Single edits to a nanobody directed at a bacterial polymerase beta nucleotidyltransferase domain-containing protein

The target was a bacterial polymerase beta nucleotidyltransferase domain-containing protein.

Target sequence: MDYTHTDGLTDKDRQQIREVFASFPQVKQAILYGSRALGRYHSGSDIDLTLILNKGSMLDLTALNQISEALDDLLLPYEIDLSIFEDIDNAELKEHINRVGVIFYN

Starting nanobody, numbered sequentially along the chain: QVQLVESGGGLVQSGDSLRLSCTASGRLSGVKLLGWYRQAPGKRRELVADIMGEGGTLYADSVKGRFTISRDNTKDTVYLQMNSLKPEDTAVYYCNAVDKRNGASYWGKGTQVTVSS

Predicted complex (target, then binder):
Amino acid sequence: MDYTHTDGLTDKDRQQIREVFASFPQVKQAILYGSRALGRYHSGSDIDLTLILNKGSMLDLTALNQISEALDDLLLPYEIDLSIFEDIDNAELKEHINRVGVIFYN
Amino acid sequence: QVQLVESGGGLVQSGDSLRLSCTASGRLSGVKLLGWYRQAPGKRRELVADIMGEGGTLYADSVKGRFTISRDNTKDTVYLQMNSLKPEDTAVYYCNAVDKRNGASYWGKGTQVTVSS
């Protein structure tokens, strides 16, 4: 994948986050959006990520909490705002993500 | 209940500027996304610009470089500065806010912008 690194993350931090997602087989993709996807971040900006699941897969609450805990355990100096794209009910937010989102993990 | 009130619309000439304001008149504790949409007669409502709570902005190609979205967090107000207006910008402009906590979308009643040639 030819993801261009305009997100303001170090290669190490990016790799560590991707490895968390890789340990959960339900996750097909993670989409980065918000200020980091737009290149308008500050050093303390949140990392806004939304997950696309493999067809027929579900993340129950336990699995989603486990992903969040694994990300927290990385002790990164960022807050990661994590959601599941299919669970987003708001059409305006989905449209924003569709326009600005970049594949972070595939 | 949260209400959004737009103001600043009107009739202007091609090349003029207008500034739209949208103020929340109810409780809105944190906003994920704020936006301006527009709808011309016989057309679908389209995104003009939006701004994330942390300041990331997106513009429709048709307005990029001419319009600027901004927000004043102390007043719970979002603005749309519209420069170099064209007749094709004629529409009802709607304010939209997405609440961070519950994901609810709130819409204003709209303000008319008419640009004569």

All structures and binding outcomes were computational predictions, with no experiments behind them.

1. Binding was examined for p.Gly55Asp, in CDR2, and the predicted result was a gain over the starting design. Glycine had made no steady contact, whereas the aspartate lay against target Arg40. An acid beside a basic residue was plausibly favorable, although no salt bridge was modelled. The edit was carried forward.

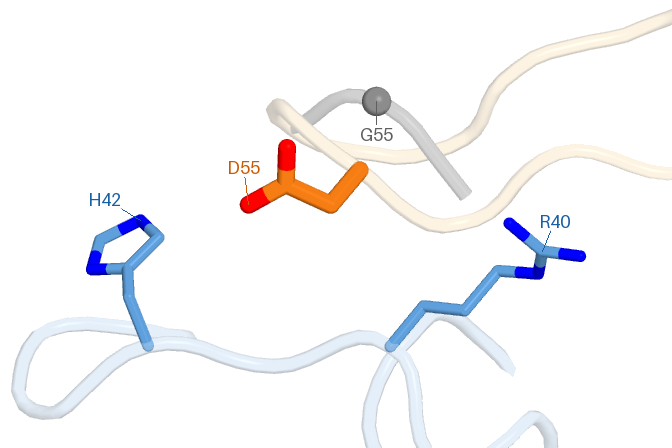
The p.Gly55Asp site with target Arg40 and His42, showing the old side chain in gray, the new one in orange and target residues in blue. In every panel, a dashed line is a polar contact in that particular model; some don't hold up in repeat predictions, and the text doesn't count them.

2. Given p.Met52Phe, also in CDR2, the binder was expected to bind better. Phenylalanine kept methionine's contacts with target Tyr33, Gly34 and His96 and also reached Asp48, suggesting that a flat ring filled this surface more fully. Binder Lys32, Asp50 and Lys100 gained salt bridges to target Asp46, Arg99 and Asp81, respectively, although Asp50 lost its hydrogen bond to target His96. This mutant became the running best.

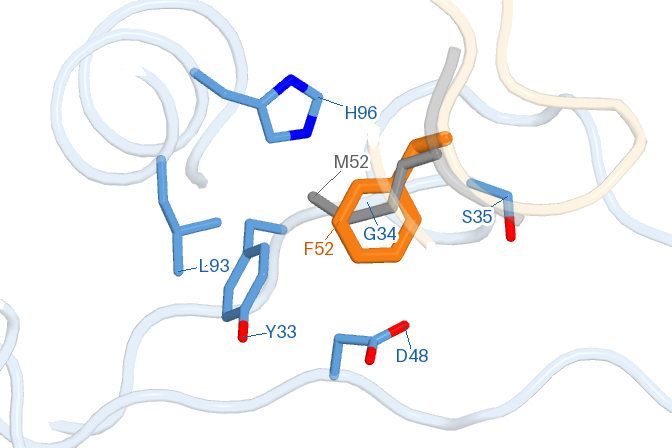
The p.Met52Phe site with target Tyr33, Gly34, Ser35, Asp48, Leu93 and His96.

3. The p.Gly56Lys mutant was assessed next, and its predicted binding was far weaker than that of the running best. This CDR2 glycine had only grazed target Ser35, Leu38 and Arg40. With lysine, the binder could not be placed reliably, so no new contacts could be read. Crowding or repulsion from target Arg40 were possible causes. Glycine was retained.

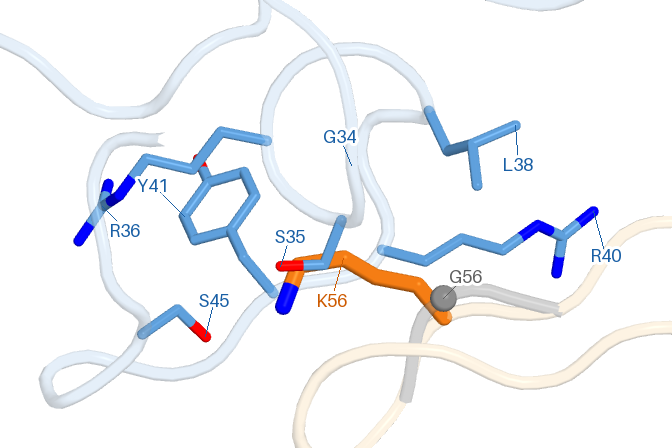
The p.Gly56Lys mutant laid onto the earlier pose, near target Ser35, Leu38 and Arg40.

4. The CDR2 edit p.Asp50Glu pushed predicted binding upward. Aspartate had formed a salt bridge with target Arg99; glutamate kept it while also resting against and hydrogen bonding to target His96. The extra methylene probably let the carboxylate serve both helix residues at once. Further along the loop, binder Asp55 gained contact with target Tyr41 and a hydrogen bond to His42, and binder Gly56 formed a main-chain hydrogen bond with target Arg40. The edit was kept.

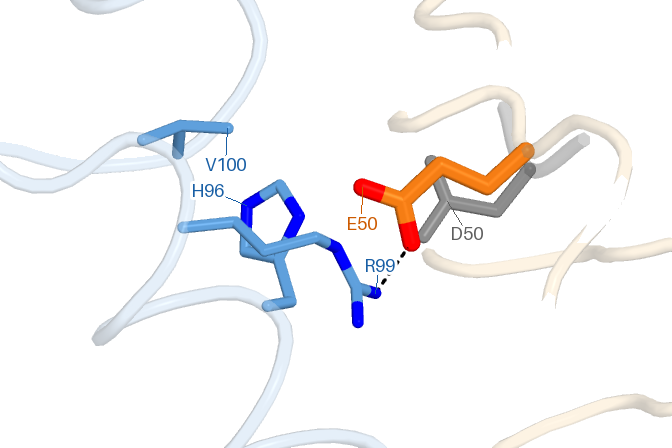
The p.Asp50Glu site with target His96, Arg99 and Val100.

5. Once p.Ala104Pro was introduced into CDR3, the nanobody became a tighter binder in the prediction. Both residues merely brushed target Asn90, so direct contact did not explain the gain. Binder Arg101, however, replaced binder Lys100 in a salt bridge with target Asp81 and settled against target Ser83 and Ile88. Proline restricts the backbone and may have favored this arrangement of the loop. This mutant became the running best.

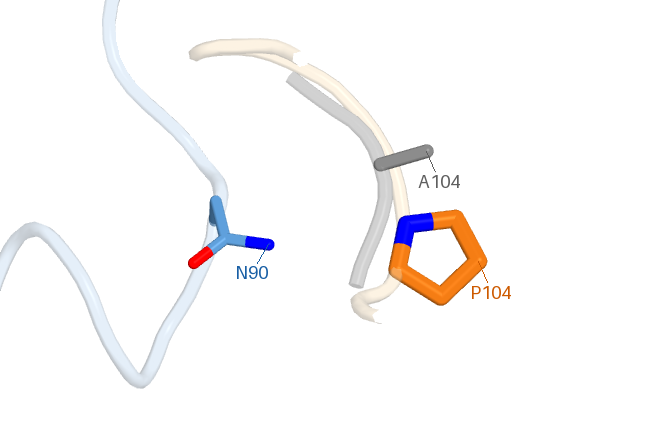
The p.Ala104Pro site with target Asn90, the old binder laid onto the new pose.

6. For p.Gly56Leu, the computed result was a large loss relative to the running best. Leucine pressed against target Gly34, Ser35, Leu38 and Arg40, but the main-chain hydrogen bond from position 56 to Arg40 disappeared. Binder Thr57 bonded to that arginine instead, and binder Asp55 left target Tyr41 and His42. Since charged and nonpolar replacements both fared badly, the site probably needed glycine's small size or backbone freedom. The edit was discarded.

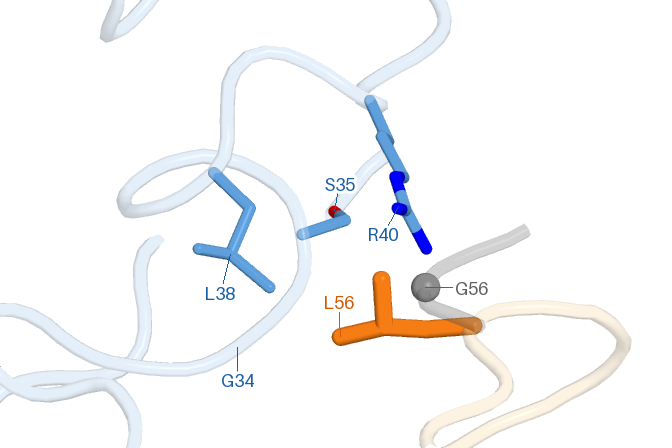
The p.Gly56Leu site with target Gly34, Ser35, Leu38 and Arg40.

7. With p.Asn102Tyr in CDR3, the binder was expected to bind about as well as before. Asparagine had touched target Asp89 and hydrogen bonded to its backbone, whereas tyrosine lay against target Asp87 and Ile88. The added ring surface apparently offset the lost polar contact without exceeding it. The running best was unchanged.

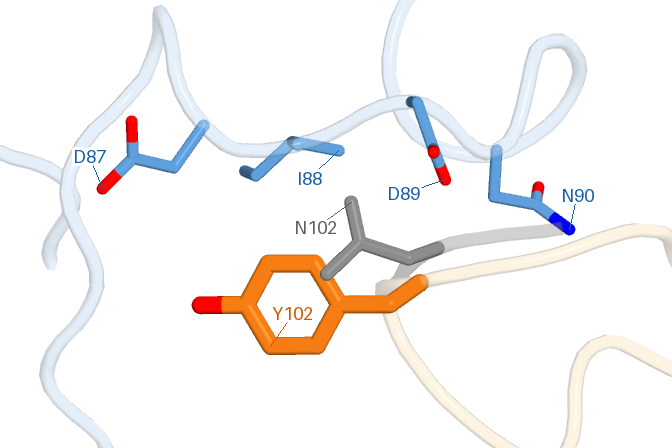
The p.Asn102Tyr site with target Asp87, Ile88, Asp89 and Asn90.

8. Modelled binding of the p.Glu50Trp mutant was far weaker than that of the running best. Tryptophan covered target Glu95, His96 and Arg99, but gave up glutamate's hydrogen bond to His96 and salt bridge to Arg99. Binder Leu47 also lost touch with that arginine. Bulk seemed a poor substitute for charge pairing on this polar helix face, and glutamate was retained.

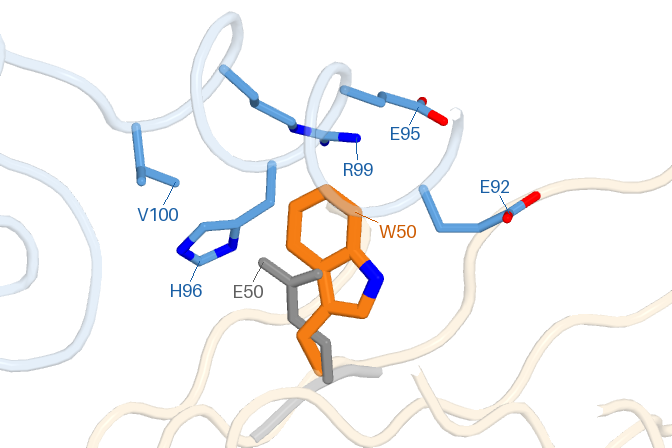
The p.Glu50Trp site with target Glu92, Glu95, His96, Arg99 and Val100.

9. The edit p.Glu50Lys drove predicted binding sharply downward. No dependable arrangement of the complex emerged. Reversing the charge would have removed the salt bridge and set a cation beside target Arg99, consistent with a preference for an acid at this position. The edit was dropped.

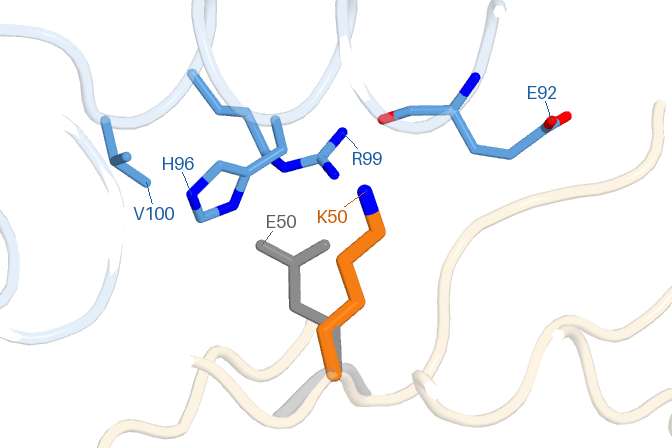
The p.Glu50Lys mutant laid onto the earlier pose, with target Glu92, His96, Arg99 and Val100.

10. After p.Ser105Thr in CDR3, the binder was predicted to be neither appreciably tighter nor weaker. Threonine preserved serine's hydrogen bonds to target Asn90 and Glu92 and added some packing against Glu92. The shared hydroxyl probably did the useful work, with the methyl group adding little. Serine stayed.

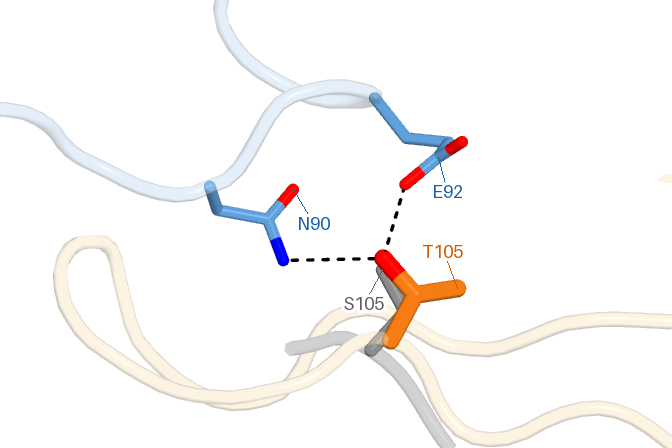
The p.Ser105Thr site with target Asn90 and Glu92.

11. Examination of p.Phe52Asp gave a large predicted loss relative to the running best. Aspartate hydrogen bonded to the backbone of target Ser35 but abandoned the ring's contacts with target Tyr33, Gly34, Asp48 and His96. Binder Lys32 lost its salt bridges to target Asp46 and Asp48, and new contacts from binder Glu54 did not compensate. A short acid probably left the surface uncovered while bringing like charge near target Asp48. Phenylalanine was retained.

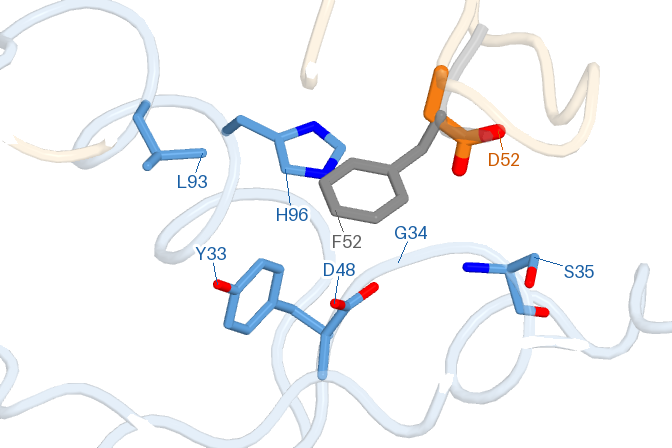
The p.Phe52Asp site with target Tyr33, Gly34, Ser35, Asp48, Leu93 and His96.

12. Given p.Gly103Ser in CDR3, the binder was likely to bind much as before. The glycine backbone had hydrogen bonded to target Asp89 and Asn90. Serine kept only the bond to Asn90, and binder Asn102 also let go of target Asp89. The contacts with Asp89 therefore appeared dispensable, but the edit offered no advantage and was not kept.

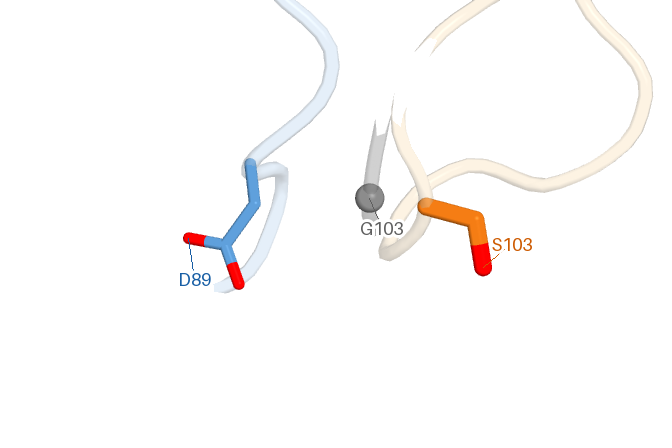
The p.Gly103Ser site with target Asp89.

13. For the CDR2 mutant p.Thr57Glu, computed binding was on par with that of the running best. Both residues only skimmed target Leu38 and Arg40, and glutamate formed no salt bridge. Placing an acid near an arginine was evidently not enough in itself. Threonine stayed.

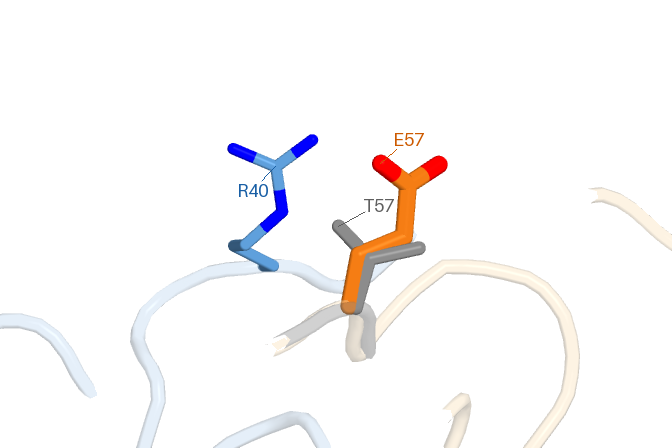
The p.Thr57Glu site with target Arg40.

14. The edit p.Pro104Leu moved predicted binding downward. Leucine, like proline, scarcely met target Asn90. Binder Arg101 withdrew from target Asp81, Ser83 and Ile88, while binder Lys100 resumed its salt bridge with Asp81. This largely reversed the rearrangement seen when proline replaced alanine, supporting the inference that proline acted through loop shape. Proline was retained.

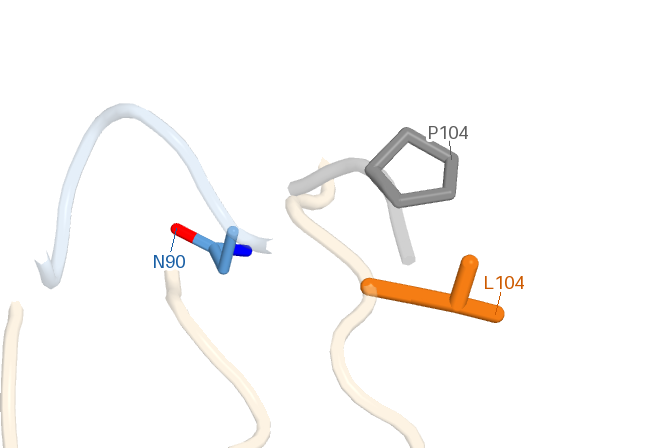
The p.Pro104Leu site with target Asn90.

15. Once p.Leu58His was introduced into CDR2, predicted binding was neither notably tighter nor weaker. Histidine leaned on target Leu38 as leucine had, and binder Glu54 picked up contact with target His42. The position seemed not to require a purely nonpolar side chain. The running best was unchanged.

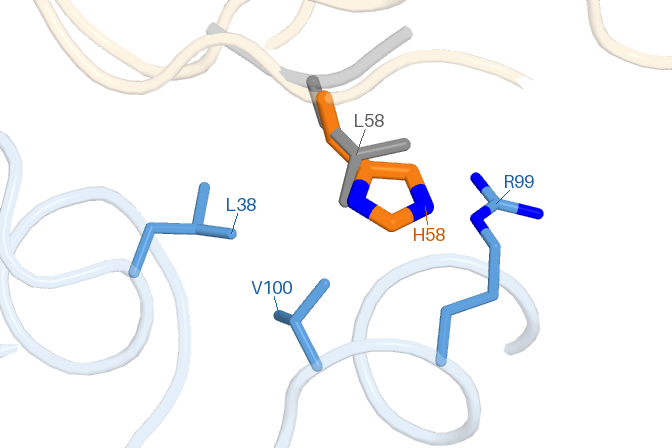
The p.Leu58His site with target Leu38, Arg99 and Val100.

16. The computed result for p.Phe52Leu was a large loss relative to the running best. Leucine still met target Tyr33, Gly34 and His96 but, like methionine, fell short of Asp48. Binder Leu33, Asp55 and Gly56 lost their links to target His96, Tyr41 and Arg40, respectively, although binder Thr57 gained a hydrogen bond to Arg40. Hydrophobicity alone thus seemed insufficient, and the ring's shape and reach probably mattered. The edit was discarded.

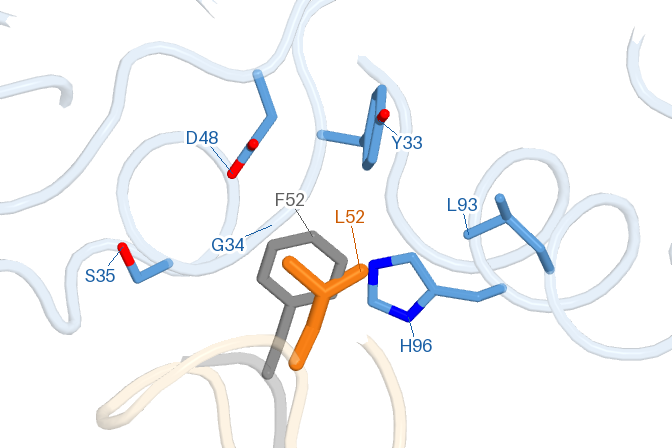
The p.Phe52Leu site with target Tyr33, Gly34, Ser35, Asp48, Leu93 and His96.

17. With p.Leu58Val, the binder was expected to bind about equally well. The shorter valine still touched target Leu38. Binder Asp55 shifted from target Tyr41 and His42 to Arg40, and binder Gly56 lost its main-chain hydrogen bond. Those particular contacts thus seemed replaceable, and their loss was unlikely to explain the effect of p.Gly56Leu by itself. Leucine stayed.

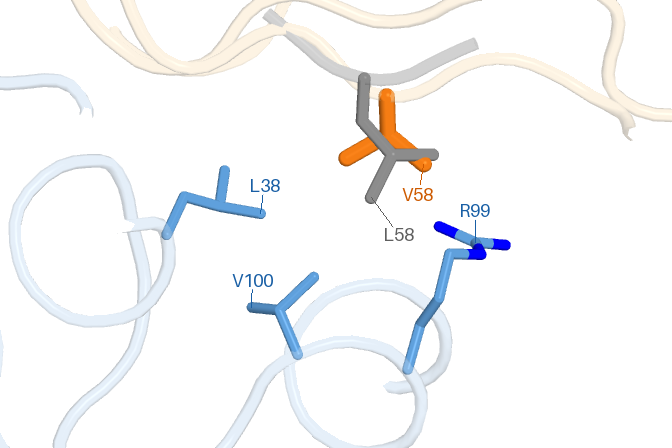
The p.Leu58Val site with target Leu38, Arg99 and Val100.

The best design overall was the fifth mutant, which carried p.Asp50Glu/p.Met52Phe/p.Gly55Asp/p.Ala104Pro. It was predicted to bind far better than the starting nanobody, with a confidently modelled interface.

Final sequence: QVQLVESGGGLVQSGDSLRLSCTASGRLSGVKLLGWYRQAPGKRRELVAEIFGEDGTLYADSVKGRFTISRDNTKDTVYLQMNSLKPEDTAVYYCNAVDKRNGPSYWGKGTQVTVSS

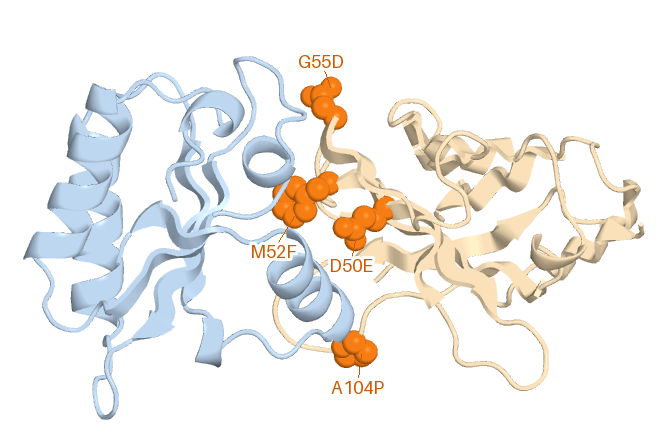
The final complex, with the target in pale blue, the binder in pale orange and side chains that differ from the start as orange spheres.

In CDR2, the predictions favored an aromatic ring at position 52, spanning target Tyr33, Gly34, Asp48 and His96, and an acid at 50 long enough to engage both target His96 and Arg99. They also favored aspartate at 55, beside the target's Arg40 to His42 loop, and glycine at 56. In CDR3 they favored proline at 104, apparently to position binder Arg101 at target Asp81, and accepted either small hydroxyl side chain at 105 for target Asn90 and Glu92.

The modelled interface also rested on binder Lys32 pairing with target Asp46, Asp48 and Asp81, binder Leu33 against target Leu93 and His96, and binder Trp107 against target Glu92, although these positions were never edited. Binder positions 57, 58, 102 and 103 tolerated the replacements tried, without benefit. The predictions argued against a bulky aromatic or positive residue at 50, a short acid or branched aliphatic residue at 52, a large side chain at 56, and giving up the proline at 104.